# Shaping an antibody Fv against toxin RelG

The binder covers a mostly helical surface of toxin RelG, along with a short loop and a little of one strand.

Target sequence: MNYQVIFTQAAMRELRKLDRYVASMITSWIRKNLEGCSNPRQHGKSLTAAHSGKWSYRIGCYRLLADIQDDKILILILNVGDRKEIYKKTSTVNETF

Starting Fv: VH: QVQLVQSGAEVKKPGASVKVSCKGSGYNFKHSHLHWVRQAPGQRLEWIGEILVDIGLTRYNQKFKGRVTLTVDISASTAYMELSSLRSEDTAVYYCARFDMDKKAYDIWGQGTLVTVSS VL: DVVMTQSPLSLPVTPGEPASISCRSSQSLQEADGVYLLNWYLQKPGQSPQLLIYGASNRFSGVPDRFSGSGSGTDFTLKISRVEAEDVGVYYCMQGRYIPPTFGQGTKVEIK

Here is the predicted structure of the unmutated complex.
Amino acid sequence: MNYQVIFTQAAMRELRKLDRYVASMITSWIRKNLEGCSNPRQHGKSLTAAHSGKWSYRIGCYRLLADIQDDKILILILNVGDRKEIYKKTSTVNETF
Amino acid sequence: QVQLVQSGAEVKKPGASVKVSCKGSGYNFKHSHLHWVRQAPGQRLEWIGEILVDIGLTRYNQKFKGRVTLTVDISASTAYMELSSLRSEDTAVYYCARFDMDKKAYDIWGQGTLVTVSS
Amino acid sequence: DVVMTQSPLSLPVTPGEPASISCRSSQSLQEADGVYLLNWYLQKPGQSPQLLIYGASNRFSGVPDRFSGSGSGTDFTLKISRVEAEDVGVYYCMQGRYIPPTFGQGTKVEIK
């Protein structure tokens, strides 16, 4: 089972606004730990309340908000941002397939 | 071995566009981070932009004000730099270079592509 | 943009003698982890640039130990302990701390 990582347009815009070395660090982490993985939940934590059913990955002080779609073998990155800011953004739909 | 091979020299008129290719071989092209740098005759090297190949994330030098577009074709292991609205001061050798994230430096360079803009 | 200033711009050298190239940045190149984002490249005649030194002082793989880099903050130096004929070319420092990354003017090293 080889999960594919896809980014929403919102997540791409957020990556582009980050410091370039931070963005490169985040994408390198995704490549190493998520792209092609057999267990998308080996890292990170499930979320509750307003983000129920979503997954969060931690990279330093940054977070990836994700929708893990096991039926499609897909990790959809909804948002990227600082820990304090990311959970205020609710990208709950496949807005950029 | 590991190399970046660029397309051949180009001669263009002012106002035209040019698209330079950069083909990577001998390594996993999809996992690379590519930068583009140019050198006008007798001038210092100048950064144009970068692309994270696997996701297509780009950043550009503001000096070019949206005249530059970086793209990739992963299946062809090839990156492209397109520069539009060419001016005579765009005459330069254009390089692609692989960026090593651990060293934060360019460890492999293409051979360069001379672009000449003249009326 | 961060201005990188090299000195000298032209450096004729007798083979076997040492050479020293200075690079100064208009802003500190120290990253949060204490690493200086300052690289040295050599462009030999008719060739593309090649990496010599990264992180101010680390020799890239295959670079002879006669090359050394040092410096901190805004002032950096590349030294060649004994210049050889194959060392001719233009040497550039580059800062990678700030966008856009910027290069020095180059120092042309040649055998006199």

Every verdict on binding comes from a prediction, and the structures too are computed rather than measured. HC and LC mark the binder's heavy and light chains, each numbered sequentially. The parent is the best design so far.

## 1. HC R59→I

HC R59, in CDR-H2, hydrogen-bonds to the backbone of target L15, R16 and L18 and rests against target R20. Is isoleucine a favourable change?

Result: No, it is predicted to be unfavourable, and the parent stays. No reliable pose emerges, probably because isoleucine's side chain cannot donate those hydrogen bonds.

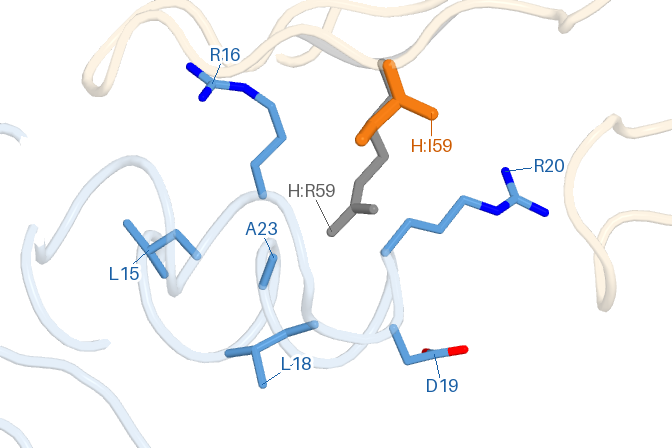
HC R59→I on the parent's pose, with the old side chain gray, the new one orange, and target residues including L15, R16, L18 and R20 blue. The close-ups each come from a single predicted structure, whose polar contacts are dashed; a bond that most other predictions lack is treated as absent in the text.

## 2. LC Y98→D

LC Y98, in CDR-L3, only grazes target R20. Does aspartate loosen the binder's hold?

Result: No, the predicted hold is about the same, and the parent stays. Aspartate also just brushes target R20, apparently too peripheral for its charge to help.

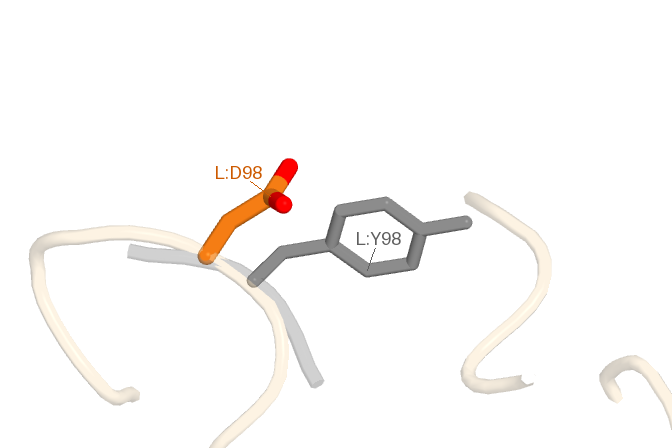
LC Y98→D, with no target residue close enough to draw.

## 3. HC R59→L

How does leucine compare with the parent's arginine, which bonds to the backbone of target L15, R16 and L18?

Result: It probably underperforms, so arginine stays. The variant cannot be placed with confidence. Two differently shaped aliphatic residues now fall short, suggesting that polar bonding matters here.

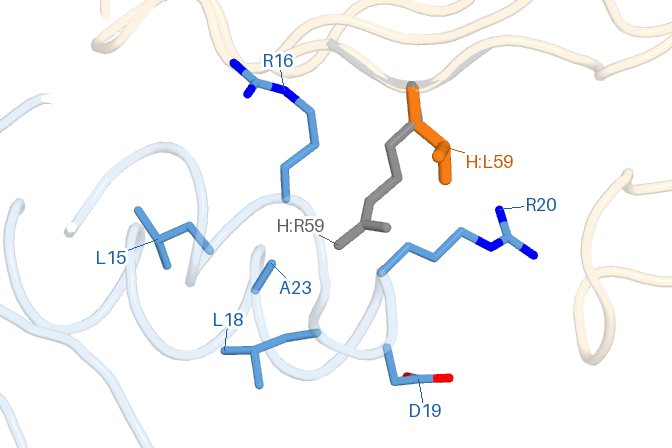
HC R59→L on the parent's pose, near target L15, R16, L18 and R20.

## 4. LC R97→N

LC R97, in CDR-L3, makes marginal contact with target Y21. How well does the Fv bind with asparagine there?

Result: Probably less well than before, and the change is dropped. The pose is uncertain, and so faint an original contact does not explain the loss.

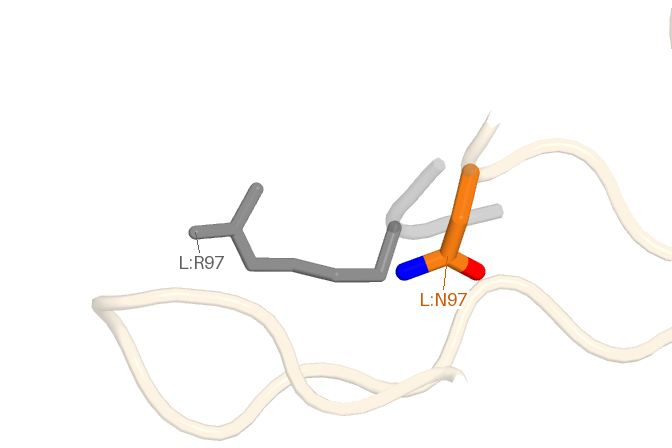
LC R97→N, with no target residue within drawing range.

## 5. HC H31→E

HC H31, in CDR-H1, lies against target R31. What is the call on glutamate: keep, cut or indifferent?

Result: Cut; predicted binding worsens, with no dependable pose. An acid near arginine looks attractive, but it may not make up for the packing of histidine's flat ring.

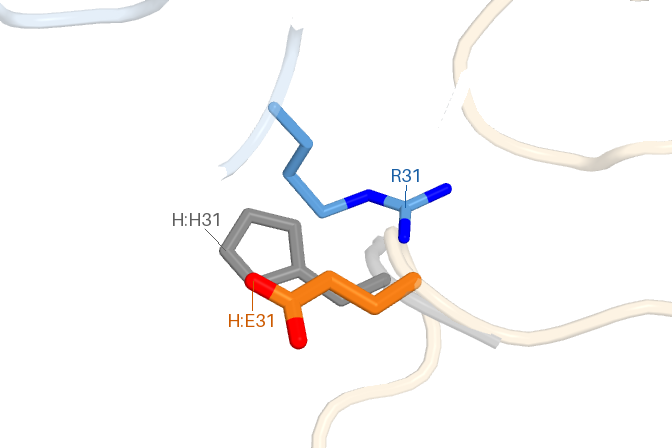
HC H31→E beside target R31.

## 6. LC Y98→R

Would a variant with arginine replacing LC Y98, which skims target R20, outcompete the parent?

Result: Plausibly not; they are predicted to be evenly matched, and the parent stays. Arginine finds no lasting contact, and LC P101 stops packing against target R20. Tolerance of either charge suggests that LC position 98 contributes little.

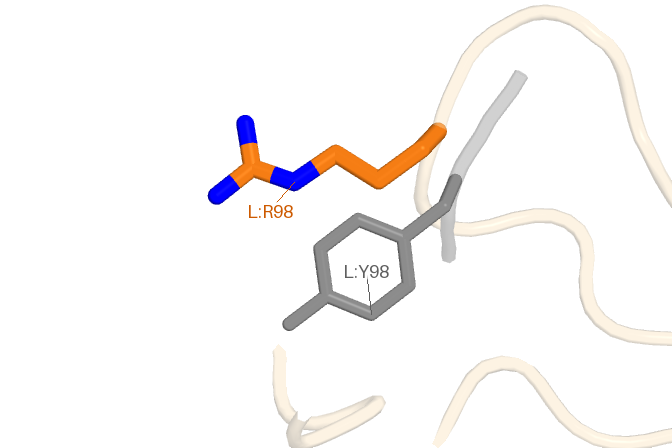
LC Y98→R, with no target residue near enough to show.

## 7. HC T58→W

HC T58, in CDR-H2, scarcely reaches target R16. Is tryptophan favourable for binding?

Result: Yes, it is predicted to be favourable, and this becomes the parent. HC W58 packs against target R16 and makes a backbone hydrogen bond with it. A broad indole suits arginine's long side chain, which may outweigh the loss of a salt bridge between HC K30 and target E35.

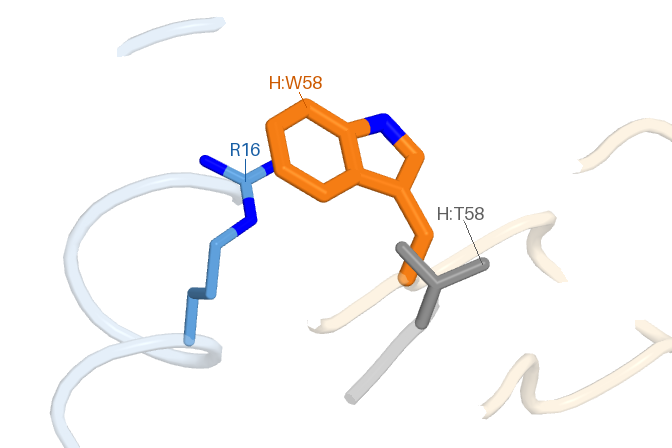
HC T58→W beside target R16.

## 8. HC M101→A

HC M101, in CDR-H3, nestles against target Y21 and S24. Does alanine reduce the binder's hold?

Result: Yes, the predicted hold is greatly reduced, so methionine stays. No trustworthy pose remains. Alanine's lone methyl probably leaves a gap where the longer, flexible side chain fits against the tyrosine ring.

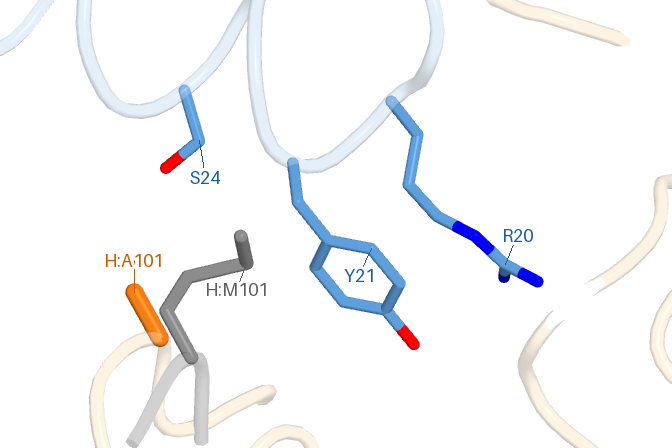
HC M101→A with target R20, Y21 and S24.

## 9. LC E31→Y

LC E31, in CDR-L1, sits near target D19, another acid. How does tyrosine here compare with the parent?

Result: It probably outperforms the parent and is carried forward. LC Y31 hydrogen-bonds to target D19 and leans on target Y21. The gain likely combines relief of charge repulsion with new contacts from the hydroxyl and ring.

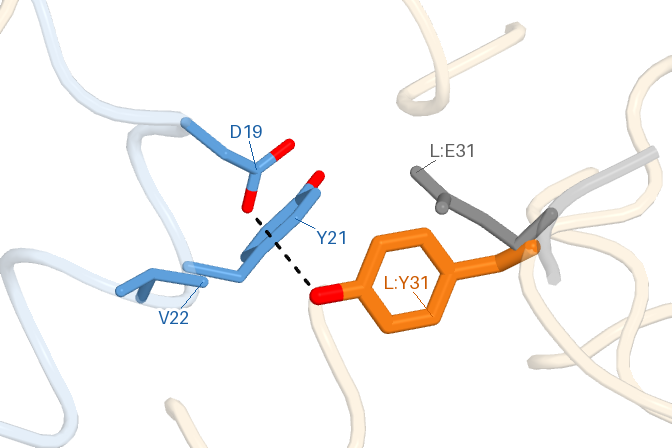
LC E31→Y with target D19, Y21 and V22.

## 10. HC D54→E

HC D54, in CDR-H2, forms a salt bridge with target R31. How well does the Fv bind with glutamate instead?

Result: Probably better than before, making this the parent. HC E54 keeps the bridge and also packs against target R31, presumably thanks to the reach of its extra methylene.

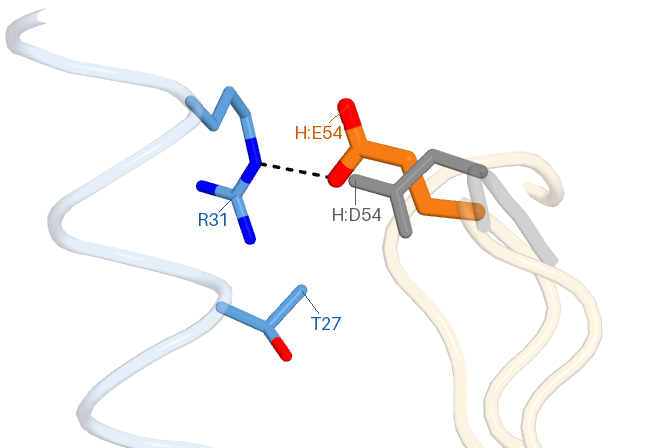
HC D54→E with target T27 and R31.

## 11. HC E50→H

HC E50, in CDR-H2, pairs with target R20 in a salt bridge. Is histidine one to keep, to cut, or a matter of indifference?

Result: Cut; predicted binding worsens sharply, and no convincing pose is found. Histidine is mostly uncharged, so it likely leaves target R20 at the interface without its counter-charge.

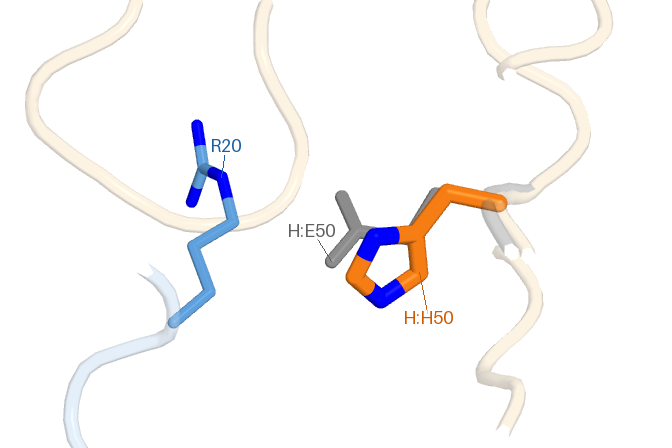
HC E50→H on the parent's pose, beside target R20.

## 12. HC H31→Y

HC H31 still rests on target R31. Would a tyrosine variant outcompete the parent?

Result: Plausibly not; they look evenly matched in the prediction, and histidine stays. Tyrosine packs against the same arginine. Together with step 5, this suggests that either ring serves where glutamate does not.

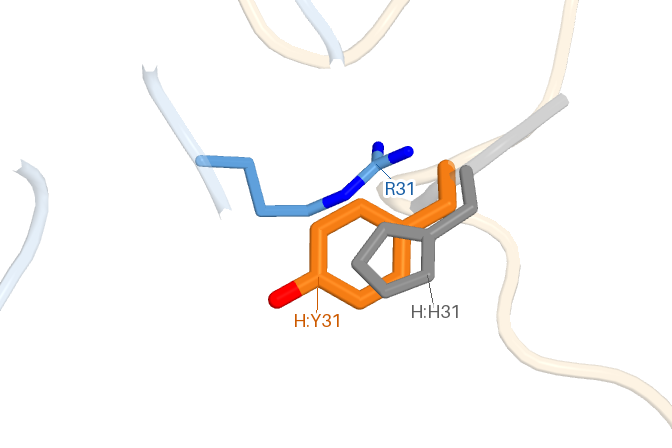
HC H31→Y beside target R31.

## 13. LC G96→A

LC G96, in CDR-L3, makes backbone hydrogen bonds to target R20 and Y21. Is alanine a favourable change?

Result: It is predicted to be neutral, and glycine stays. Both bonds persist, probably because they need no particular side chain and there is room for a methyl.

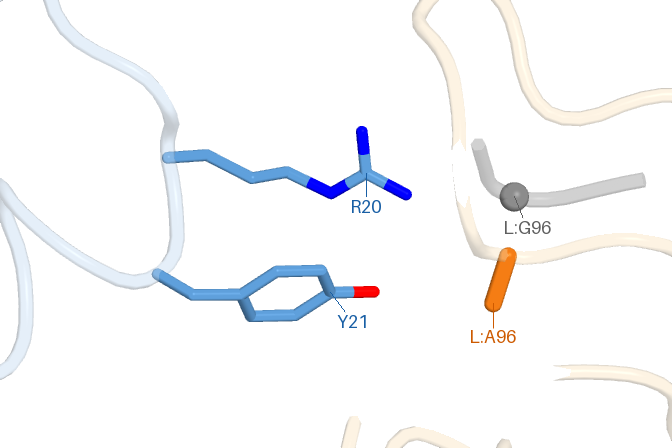
LC G96→A with target R20 and Y21.

## 14. HC H31→Y / LC P101→D

HC H31 lies against target R31, while LC P101, in CDR-L3, only brushes target R20. Do tyrosine and aspartate together weaken the hold?

Result: No, the predicted hold becomes firmer, and both are carried forward. HC Y31 keeps the packing, and LC D101 gives target R20 another salt bridge. Since the tyrosine alone is neutral in step 12, the aspartate probably supplies the gain, though it is not tried by itself.

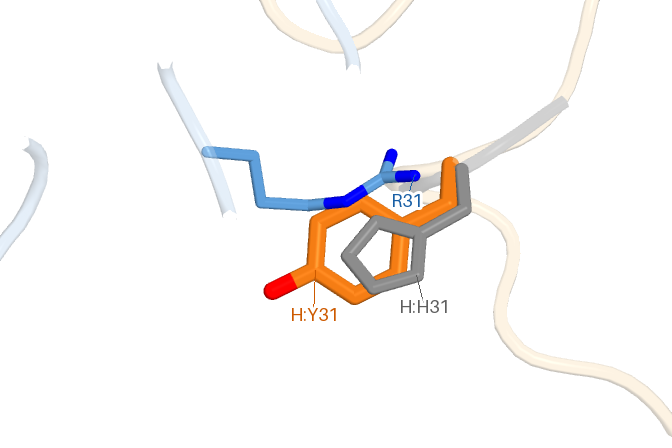
HC H31→Y, one of the paired changes, beside target R31.

## 15. LC G96→A

In the updated parent, LC G96 still bonds through its backbone to target R20 and Y21. What is the call on alanine now: keep, cut or indifferent?

Result: Indifferent; predicted binding is flat, and the parent stays. Alanine keeps only the bond to target Y21. LC Y31 loses its hydrogen bond and packing with target D19, while HC E50 gains packing against target R20. These shifts may roughly cancel.

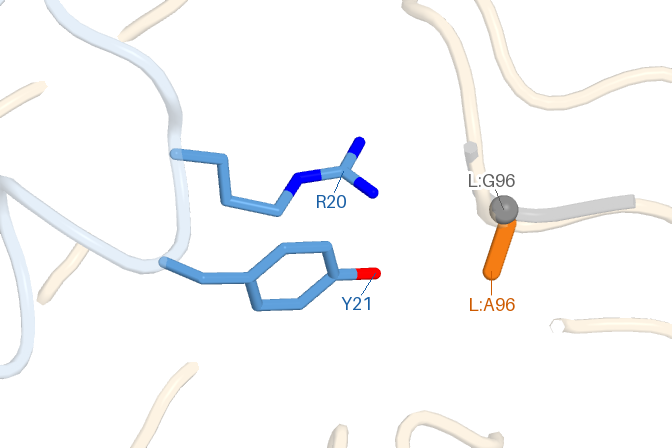
LC G96→A in the updated parent, with target R20 and Y21.

## What does RelG want from a binder?

The best design overall comes from step 14 and is predicted to bind far better than the start, with a confidently modelled interface. It carries HC H31→Y / HC D54→E / HC T58→W / LC E31→Y / LC P101→D.

Final Fv: VH: QVQLVQSGAEVKKPGASVKVSCKGSGYNFKYSHLHWVRQAPGQRLEWIGEILVEIGLWRYNQKFKGRVTLTVDISASTAYMELSSLRSEDTAVYYCARFDMDKKAYDIWGQGTLVTVSS VL: DVVMTQSPLSLPVTPGEPASISCRSSQSLQYADGVYLLNWYLQKPGQSPQLLIYGASNRFSGVPDRFSGSGSGTDFTLKISRVEAEDVGVYYCMQGRYIPDTFGQGTKVEIK

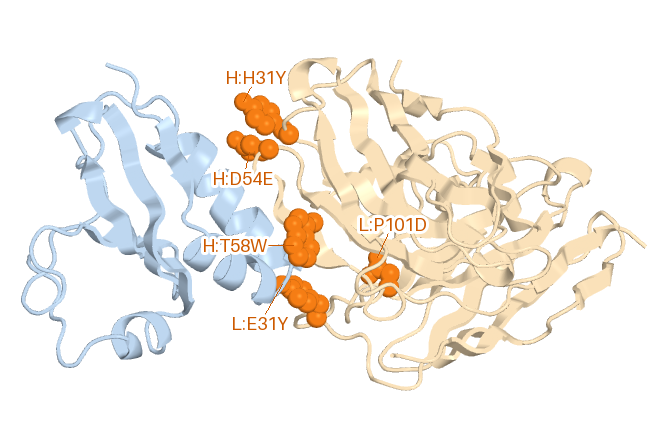
The final complex, with RelG pale blue, the Fv pale orange, and side chains that differ from the start as orange spheres.

The predictions favour well-placed acids facing the target's arginines: HC E50 and LC D101 at target R20, and the longer glutamate at HC position 54 for target R31. They also favour tryptophan at HC position 58 against target R16, and arginine at HC position 59 to bond with the target's backbone.

Around target Y21, they favour substantial packing side chains, notably HC M101 and LC Y31, which also hydrogen-bonds to target D19. HC L52, I55 and L57 add nonpolar contacts in the model but go untested. Histidine or tyrosine serves at HC position 31, LC position 96 accepts alanine, and LC position 98 tolerates either charge.

The predictions argue against aliphatic replacements for HC R59, alanine for HC M101, histidine for HC E50, asparagine for LC R97, and glutamate at position 31 of either binder chain. An opposite charge nearby is not enough: it appears to help only where the side chain is placed to pair with it.